Researcher: The target is a DUF4437 domain-containing protein from Pseudomonadota.

Target sequence: MGAMNYVSLVAGLALSLTVSGVYGADDLPSGAVRITPKELKWGPGRLPGQELAPLLGDGTKPGPYVQRVKFPANYTAQAHSHPEDRTYTVISGTWYVGYGDKLDPAKLKALPAGSFHTEPANVSHFVVTKKEGAIVQISGTGPTATKFVDPAHAPKK

Starting minibinder: NKDLSEEEMQKMFQAFLKIFLDEDESEEELKKMFEELMKKSDGKQSNYDVFIQFMQEYMEKKAKQ

Predicted complex (target, then binder):
């Protein structure tokens, strides 16, 4: 007991701890970003029911940003606009988008995964998702905001 | 500013069905649901607001499935 107890424990711990640094850590050049889908940091989105994962920058601050937004199934975003030009790439699900000051299903276009669309600064648009929801990747130059054409149409809670 | 005519509302409803009606759902049931909301409104809401209420109720129903 006495002769080997301390040495065995210390030797065992030392052997267990000689393996490798942080798994998944990247040594990237300053300013470089390289992220797999599993590495995305999802948190609450800007509106109730949405989730947001940043990829580059911070849309609430001045400067370029890229983010992903997850829209749940059967979601409706009434007519609204943003102060900056945005580009959208549909990552998954189907994004039903239209332009105008009032949601009108006759103006929606189905954009499946792989699709692209833009939202020019201050141009009103509206969005619907079905059972699958949608994930979109959005780029722009912040700060961003969302202004509903009719404030009574903004989601509550 | 101006409300939807009945013709315009029918076009919106048909466009809605084209996008959202599932193959196992009845167009007649959704039409009845919309007509019931129109009747309850009794002119107290715009036609557009009744349509939006119909969409919201339908989407809530789908979310519970």
């Amino acid at each position: 007991m006495g002769a080997m107890n301390y040495v065995s424990l210390v030797a065992g711990l030392a052997l267990s701890l000689t393996v490798s640094g942080v798994y998944g850590a990247d040594d990237l050049p300053s300013g470089a970003v390289r992220i797999t889908p599993k590495e995305l940091k999802w948190g609450p989105g800007r509106l109730p029911g949405q989730e947001l994962a940043p990829l580059l920058g911070d849309g609430t601050k001045p400067g370029p940003y890229v983010q992903r937004v997850k829209f749940p199934a059967n979601y409706t975003a009434q007519a609204h606009s943003h102060p900056e030009d945005r580009t959208y790439t549909v990552i998954s699900g189907t994004w039903y988008v239209g332009y105008g000051d009032k949601l009108d299903p006759a103006k929606l276009k189905a954009l499946p995964a792989g699709s692209f669309h833009t939202e020019p600064a201050n141009v009103s648009h509206f969005v619907v998702t079905k059972k699958e929801g949608a994930i979109v990747q959005i780029s722009g130059t912040g700060p961003t905001a969302t202004k509903f054409v009719d404030p009574a149409h903004a989601p509550k809670k | 500013n101006k409300d939807l005519s009945e013709e315009e509302m029918q076009k919106m409803f048909q466009a809605f069905l084209k996008i959202f009606l599932d193959e196992d759902e009845s167009e007649e049931e959704l039409k009845k649901m919309f007509e019931e909301l129109m009747k309850k409104s009794d002119g107290k809401q715009s036609n557009y607001d009744v349509f939006i209420q119909f969409m919201q109720e339908y989407m809530e129903k789908k979310a519970k499935q």

Modeller: All structures and binding outcomes here are predictions, and none has been measured.

Researcher: What does I19Q+F51L do to the starting binder?

Modeller: It is predicted to destabilize the complex severely. Ile19, in the binder's first helix, rests against the target's Tyr96 and Leu108, and its backbone hydrogen-bonds to target Lys130. Phe51, in the third helix, covers target Pro105. The mutant has no reliable binding position, perhaps because a polar amide and a smaller side chain weaken these hydrophobic contacts.

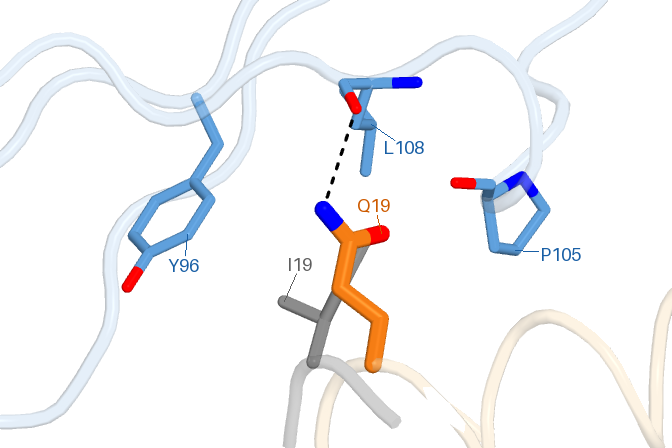
I19Q near Tyr96, Pro105 and Leu108, with the old side chain gray, the new one orange and target residues blue. Here and below, any dashes link polar atoms that lie close in one sampled model; some don't hold up in repeat predictions, and the text doesn't count them.

Researcher: And F16W+F51Y, which keeps both positions aromatic?

Modeller: Computed binding drops sharply, and the binder's placement becomes uncertain. Both phenylalanines meet the target's Pro105, one from each helix. Proline rings often pair well with aromatics, but there may be no room here for a larger indole or an added hydroxyl.

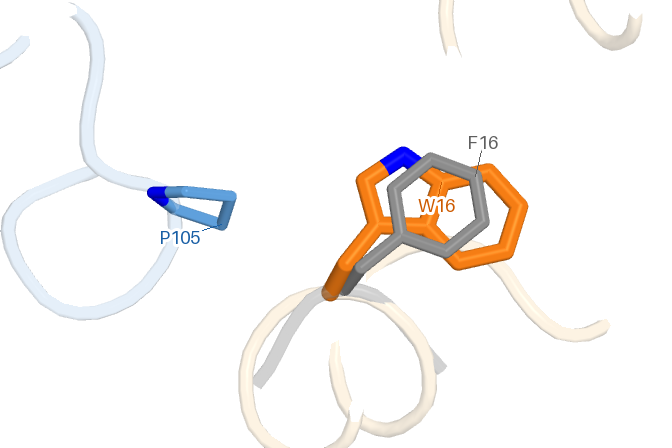
F16W beside target Pro105.

Researcher: How does F20H+I52A fare?

Modeller: Predicted binding is greatly reduced, with no dependable arrangement of the chains. In the parent sequence, Phe20 lies against the target's Leu108, Val128 and Lys130, while Ile52 touches target Leu103. Histidine is more polar and alanine much shorter, so either could sacrifice hydrophobic packing.

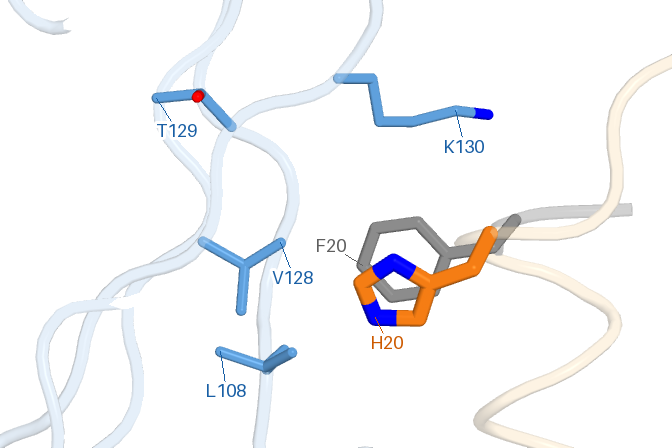
F20H with target Leu108, Val128, Thr129 and Lys130.

Researcher: What about I19Q+K62N?

Modeller: Computed binding goes down. Binder Gln19 keeps the backbone bond to target Lys130 and adds a hydrogen bond to the backbone of Pro105, but gives up the packing on Tyr96 and Leu108. Near the end of the third helix, Asn62 only grazes target Asn74, which lysine lay against. Since glutamine still docks here, F51L probably contributed to the larger loss earlier.

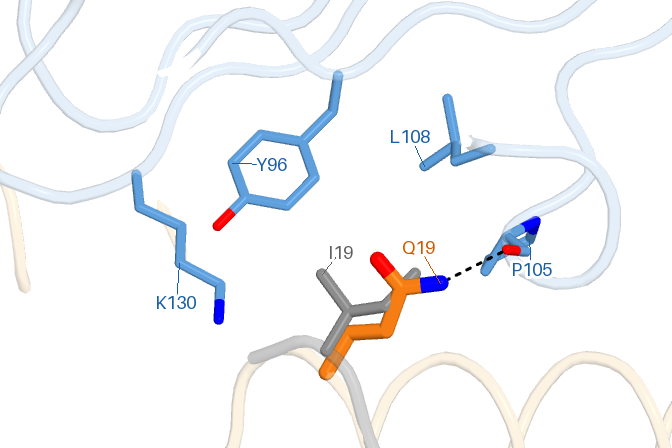
I19Q among target Tyr96, Pro105, Leu108 and Lys130.

Researcher: Next is F16W+Y48M.

Modeller: This pair is predicted to destabilize the complex badly, leaving no credible docked structure. The binder's Tyr48, in the third helix, leans on target Lys102 and hydrogen-bonds to the backbone of Leu103. Methionine has neither the ring nor the hydroxyl, although F16W could also be responsible.

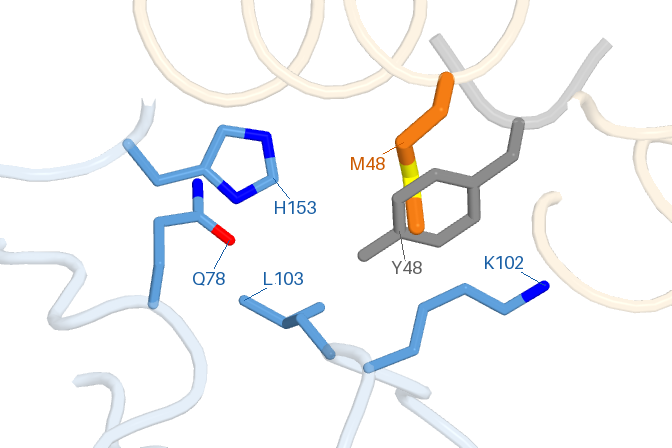
Y48M with target Gln78, Lys102, Leu103 and His153.

Researcher: What happens with I19V+I52M?

Modeller: Predicted binding is essentially unchanged, so the parent sequence stays. Binder Val19 keeps the target's Tyr96 and the Lys130 backbone bond but no longer packs on Leu108, and Met52 takes over the Leu103 contact. The binder's Met12 also reaches target Pro105, and its Asp22 forms a salt bridge with Lys130. Both mutated positions appear to tolerate some hydrophobic substitution.

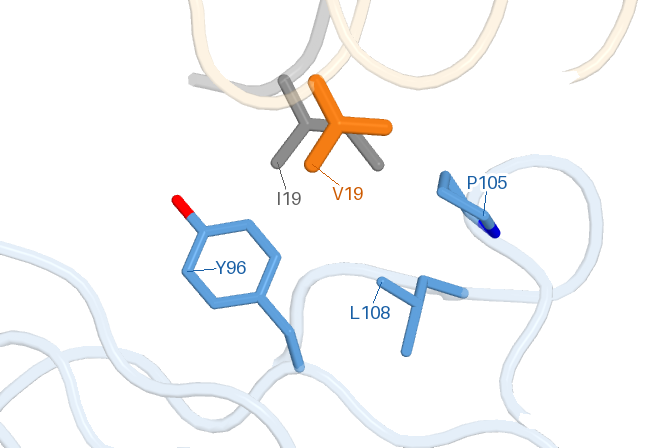
I19V near target Tyr96, Pro105 and Leu108.

Researcher: And Y48D+Q56S?

Modeller: Computed binding falls steeply, and the binder finds no settled position. Its Gln56 only brushes target Gln78, which makes Y48D the likelier cause. Aspartate might seem a match for target Lys102, but it is short and cannot supply tyrosine's flat packing surface or its hydroxyl.

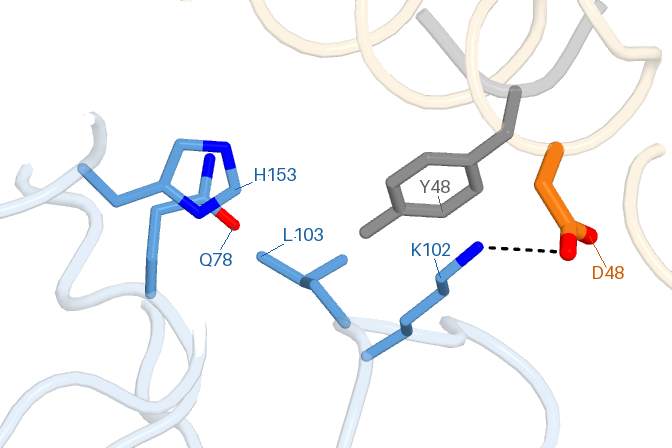
Y48D with target Gln78, Lys102, Leu103 and His153.

Researcher: What does M55H+Q56N do in the third helix?

Modeller: It is predicted to stabilize the complex, and this mutant becomes the parent sequence. Binder Met55 packed only on target Leu103. His55 keeps that contact while also touching and hydrogen-bonding to Thr76, on a target strand. Asn56 remains marginal beside Gln78, and binder Ile19 slips off Leu108. A ring that offers both packing and a polar partner plausibly explains the gain, though the mutations are not separated.

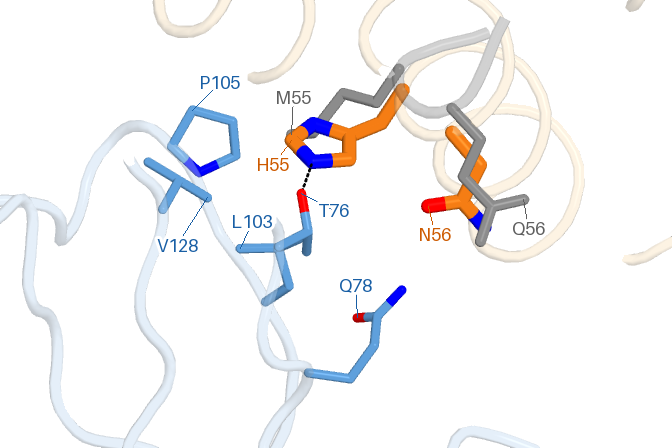
M55H+Q56N with target Thr76, Gln78, Leu103, Pro105 and Val128.

Researcher: How about I19H+K62R?

Modeller: Predicted binding is much reduced. Binder His19 keeps the target's Tyr96 and the Lys130 bond, regains Leu108 and hydrogen-bonds to the Pro105 backbone. Arg62 lies on target Asn74 as lysine did, and binder His55 reaches Val128. These contacts don't explain the loss, though partly burying a polar ring could be costly.

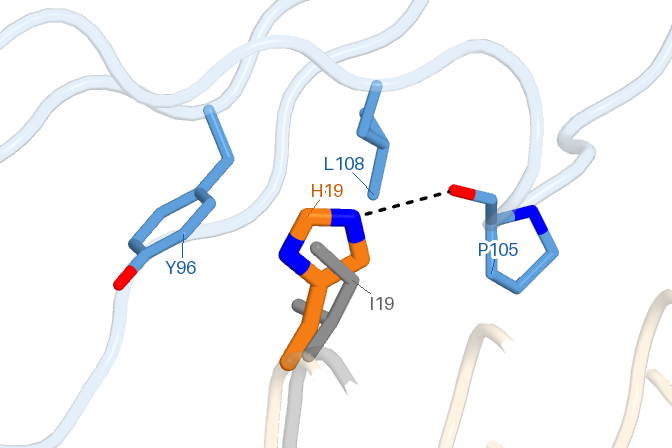
I19H near target Tyr96, Pro105 and Leu108.

Researcher: What is the result for A15V+Y48F?

Modeller: Computed binding goes down a long way, with no trustworthy model of the complex. In the first helix, binder Ala15 sits against the target's Pro105 and Ala106, where a branched valine may not fit. Phe48 keeps the ring but cannot hydrogen-bond to the backbone of target Leu103. Either small change could account for the outcome.

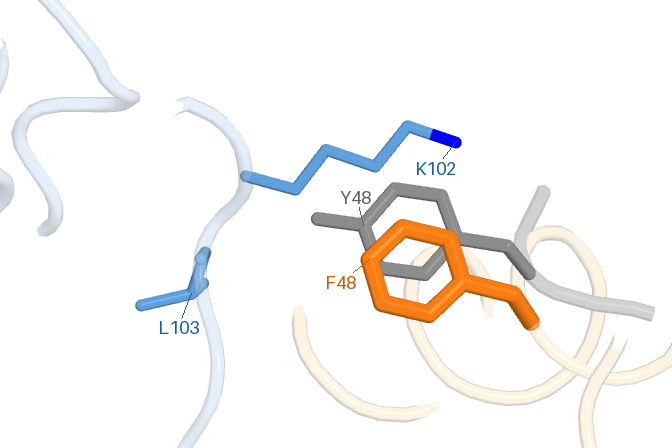
Y48F beside target Lys102 and Leu103.

Researcher: And M12L+H55L?

Modeller: Predicted binding holds about level, and the parent sequence is retained. Binder Leu12 hardly reaches the target's Asp104 and Pro105, which methionine covered. Leu55 keeps Leu103 but loses Thr76, and binder Phe16 and Ile52 lose their packing too. In return, binder Ile19 meets target Pro105 and Leu108, and Met59 meets Tyr75. The shifts may cancel out, and the Thr76 hydrogen bond seems dispensable.

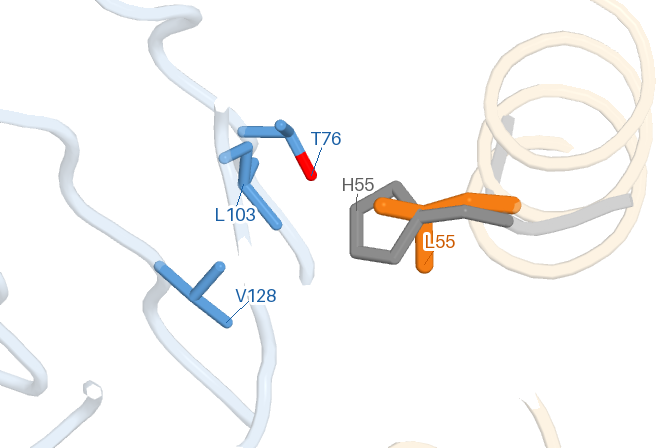
H55L with target Thr76, Leu103 and Val128.

Researcher: Where does I19S+F51I land?

Modeller: Computed binding is far lower, and the chains cannot be docked with confidence. Serine offers little surface to the target's Tyr96, and isoleucine cannot lay a flat face on Pro105 as binder Phe51 does. Every mutant so far that replaces Phe51 fares badly, though each carries another mutation.

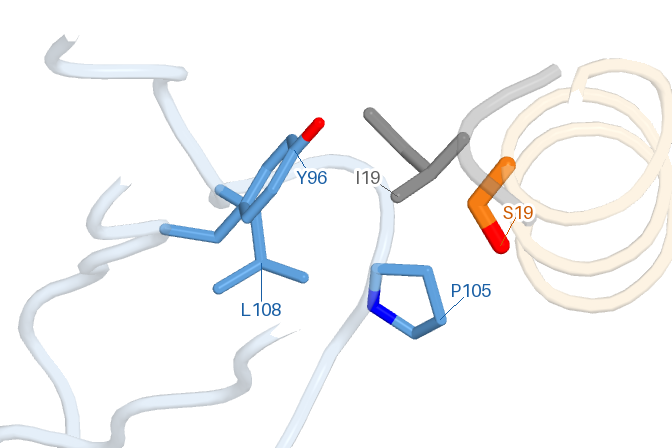
I19S laid onto the parent's binding position, with target Tyr96, Pro105 and Leu108.

Researcher: What about F16V+H55I?

Modeller: A large destabilization is predicted, with no well-defined complex. Valine removes the binder's ring from target Pro105, and isoleucine cannot hydrogen-bond to Thr76. Because position 55 has tolerated methionine and leucine, F16V is the stronger suspect, although both new residues are beta-branched and less favorable in helices.

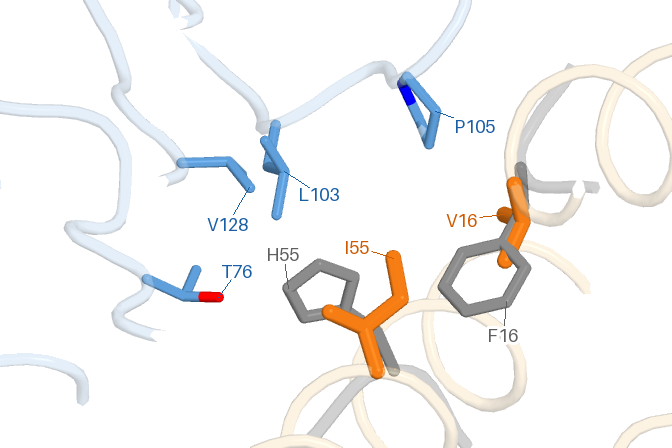
F16V+H55I with target Thr76, Leu103, Pro105 and Val128.

Researcher: How does F16L+I19F compare with the parent sequence?

Modeller: Predicted binding is heavily reduced. Binder Leu16 still touches target Pro105, while Phe19 keeps the Lys130 backbone bond and spreads from Tyr96 across Leu108, Val128 and Lys130. Binder Ile52 gains target Gln78, but Asp49 comes near the like-charged target Asp150. Repulsion, crowding or the missing ring at 16 might contribute, but the contacts give no clear answer.

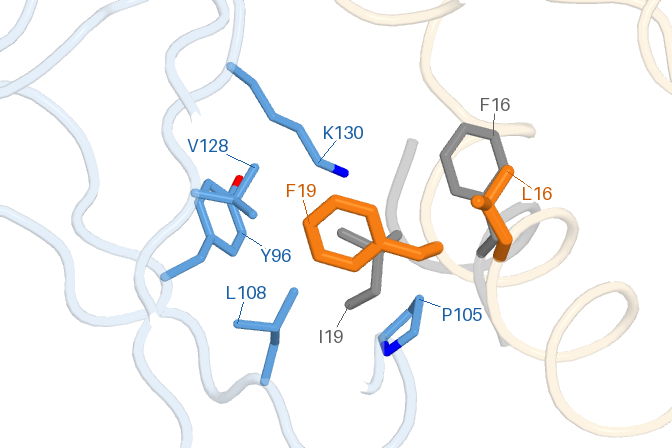
F16L+I19F with target Tyr96, Pro105, Leu108, Val128 and Lys130.

Researcher: And M12E+F20Y?

Modeller: Computed binding plunges, and no convincing bound arrangement emerges. Binder Met12 lies on the target's Asp104 and Pro105, so glutamate would bring negative charge beside an acid. Tyrosine would add a hydroxyl where Phe20 meets target Val128 and Lys130, possibly with no partner for it. Their separate costs are unknown.

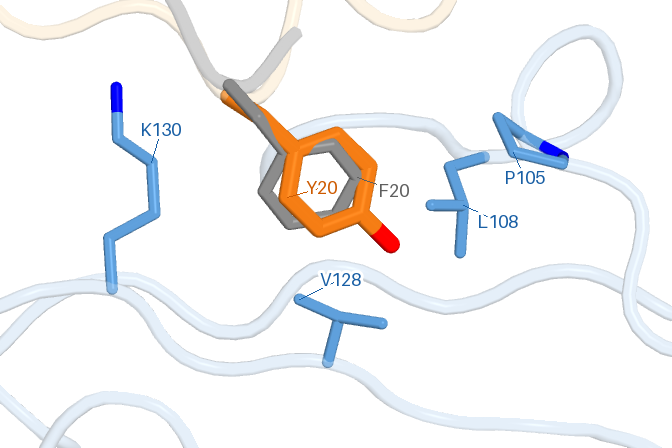
F20Y with target Pro105, Leu108, Val128 and Lys130.

Researcher: What does I19V+A63S give?

Modeller: Predicted binding is improved, and both mutations enter the parent sequence. Binder Val19 preserves the packing on target Tyr96 and the backbone bond to Lys130. Ser63, near the binder's C-terminus, skims target Ala73 as well as the Asn74 that alanine skimmed. So little changes that the gain is unexplained, and I19V brought no net benefit when paired with I52M.

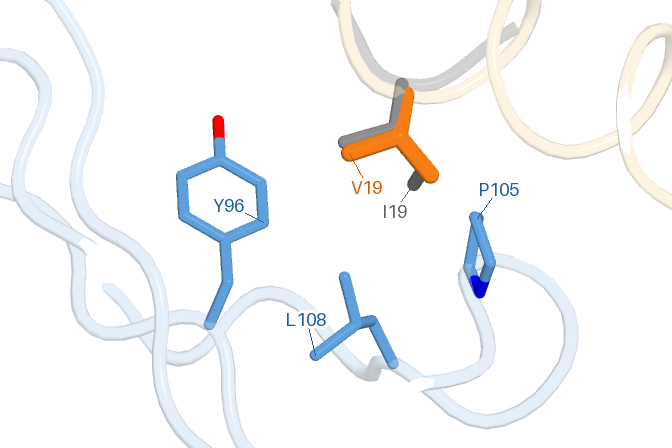
I19V beside target Tyr96, Pro105 and Leu108.

Researcher: What happens with N1S+M12Y?

Modeller: Computed binding goes up, making this the new parent sequence. Binder Tyr12 covers the target's Asp104 and Pro105 as methionine did, and its ring may suit the proline. Ser1 lightly touches target Lys102, whereas asparagine had no lasting contact. The binder's Lys2 backbone now hydrogen-bonds to Lys102, Leu4 packs against it, and Ile52 reaches target Gln78. Engaging the N-terminal loop may help, but neither mutation can be credited alone.

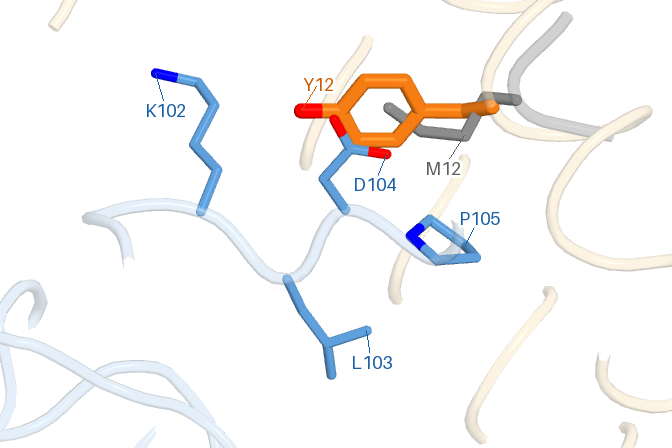
M12Y with target Lys102, Leu103, Asp104 and Pro105.

Researcher: Which design is best overall?

Modeller: That last mutant, N1S+M12Y+I19V+M55H+Q56N+A63S relative to the start. Its predicted binding is far better than the starting binder's, and its interface is modelled with confidence.

Final sequence: SKDLSEEEMQKYFQAFLKVFLDEDESEEELKKMFEELMKKSDGKQSNYDVFIQFHNEYMEKKSKQ

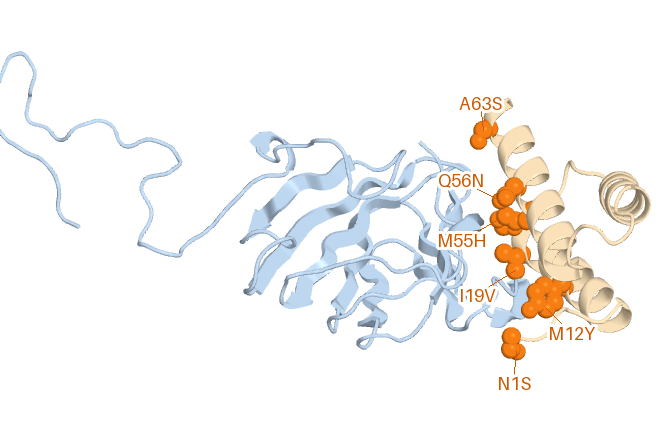
The final complex, with the target pale blue, the binder pale orange and side chains that differ from the start as orange spheres.

Researcher: What does this target want from a binder?

Modeller: The predictions favor a close, largely aromatic fit around the target's Lys102 to Ala106. On the binder, that means phenylalanines at 16 and 51 against Pro105, a small alanine at 15, and an uncharged residue such as tyrosine at 12. Tyr48 supplies both packing on Lys102 and a hydrogen bond to the Leu103 backbone, and the N-terminal loop can also engage Lys102.

Alongside, they favor a modest aliphatic residue, valine or isoleucine, at binder position 19 against target Tyr96, and Phe20 over Leu108, Val128 and Lys130, with Asp22 pairing with that lysine. Target Leu103 suits isoleucine or methionine at 52. Histidine at 55 also reaches Thr76, though leucine appears workable, and Met59 rests on target Asn74.

They argue against replacing the binder's Phe16, Phe20, Tyr48 or Phe51, even conservatively, and against polar or bulky residues at 19, a larger residue at 15 or an acid at 12. Because the mutations come in pairs, each of these preferences is an inference, and extra contacts alone do not ensure better predicted binding.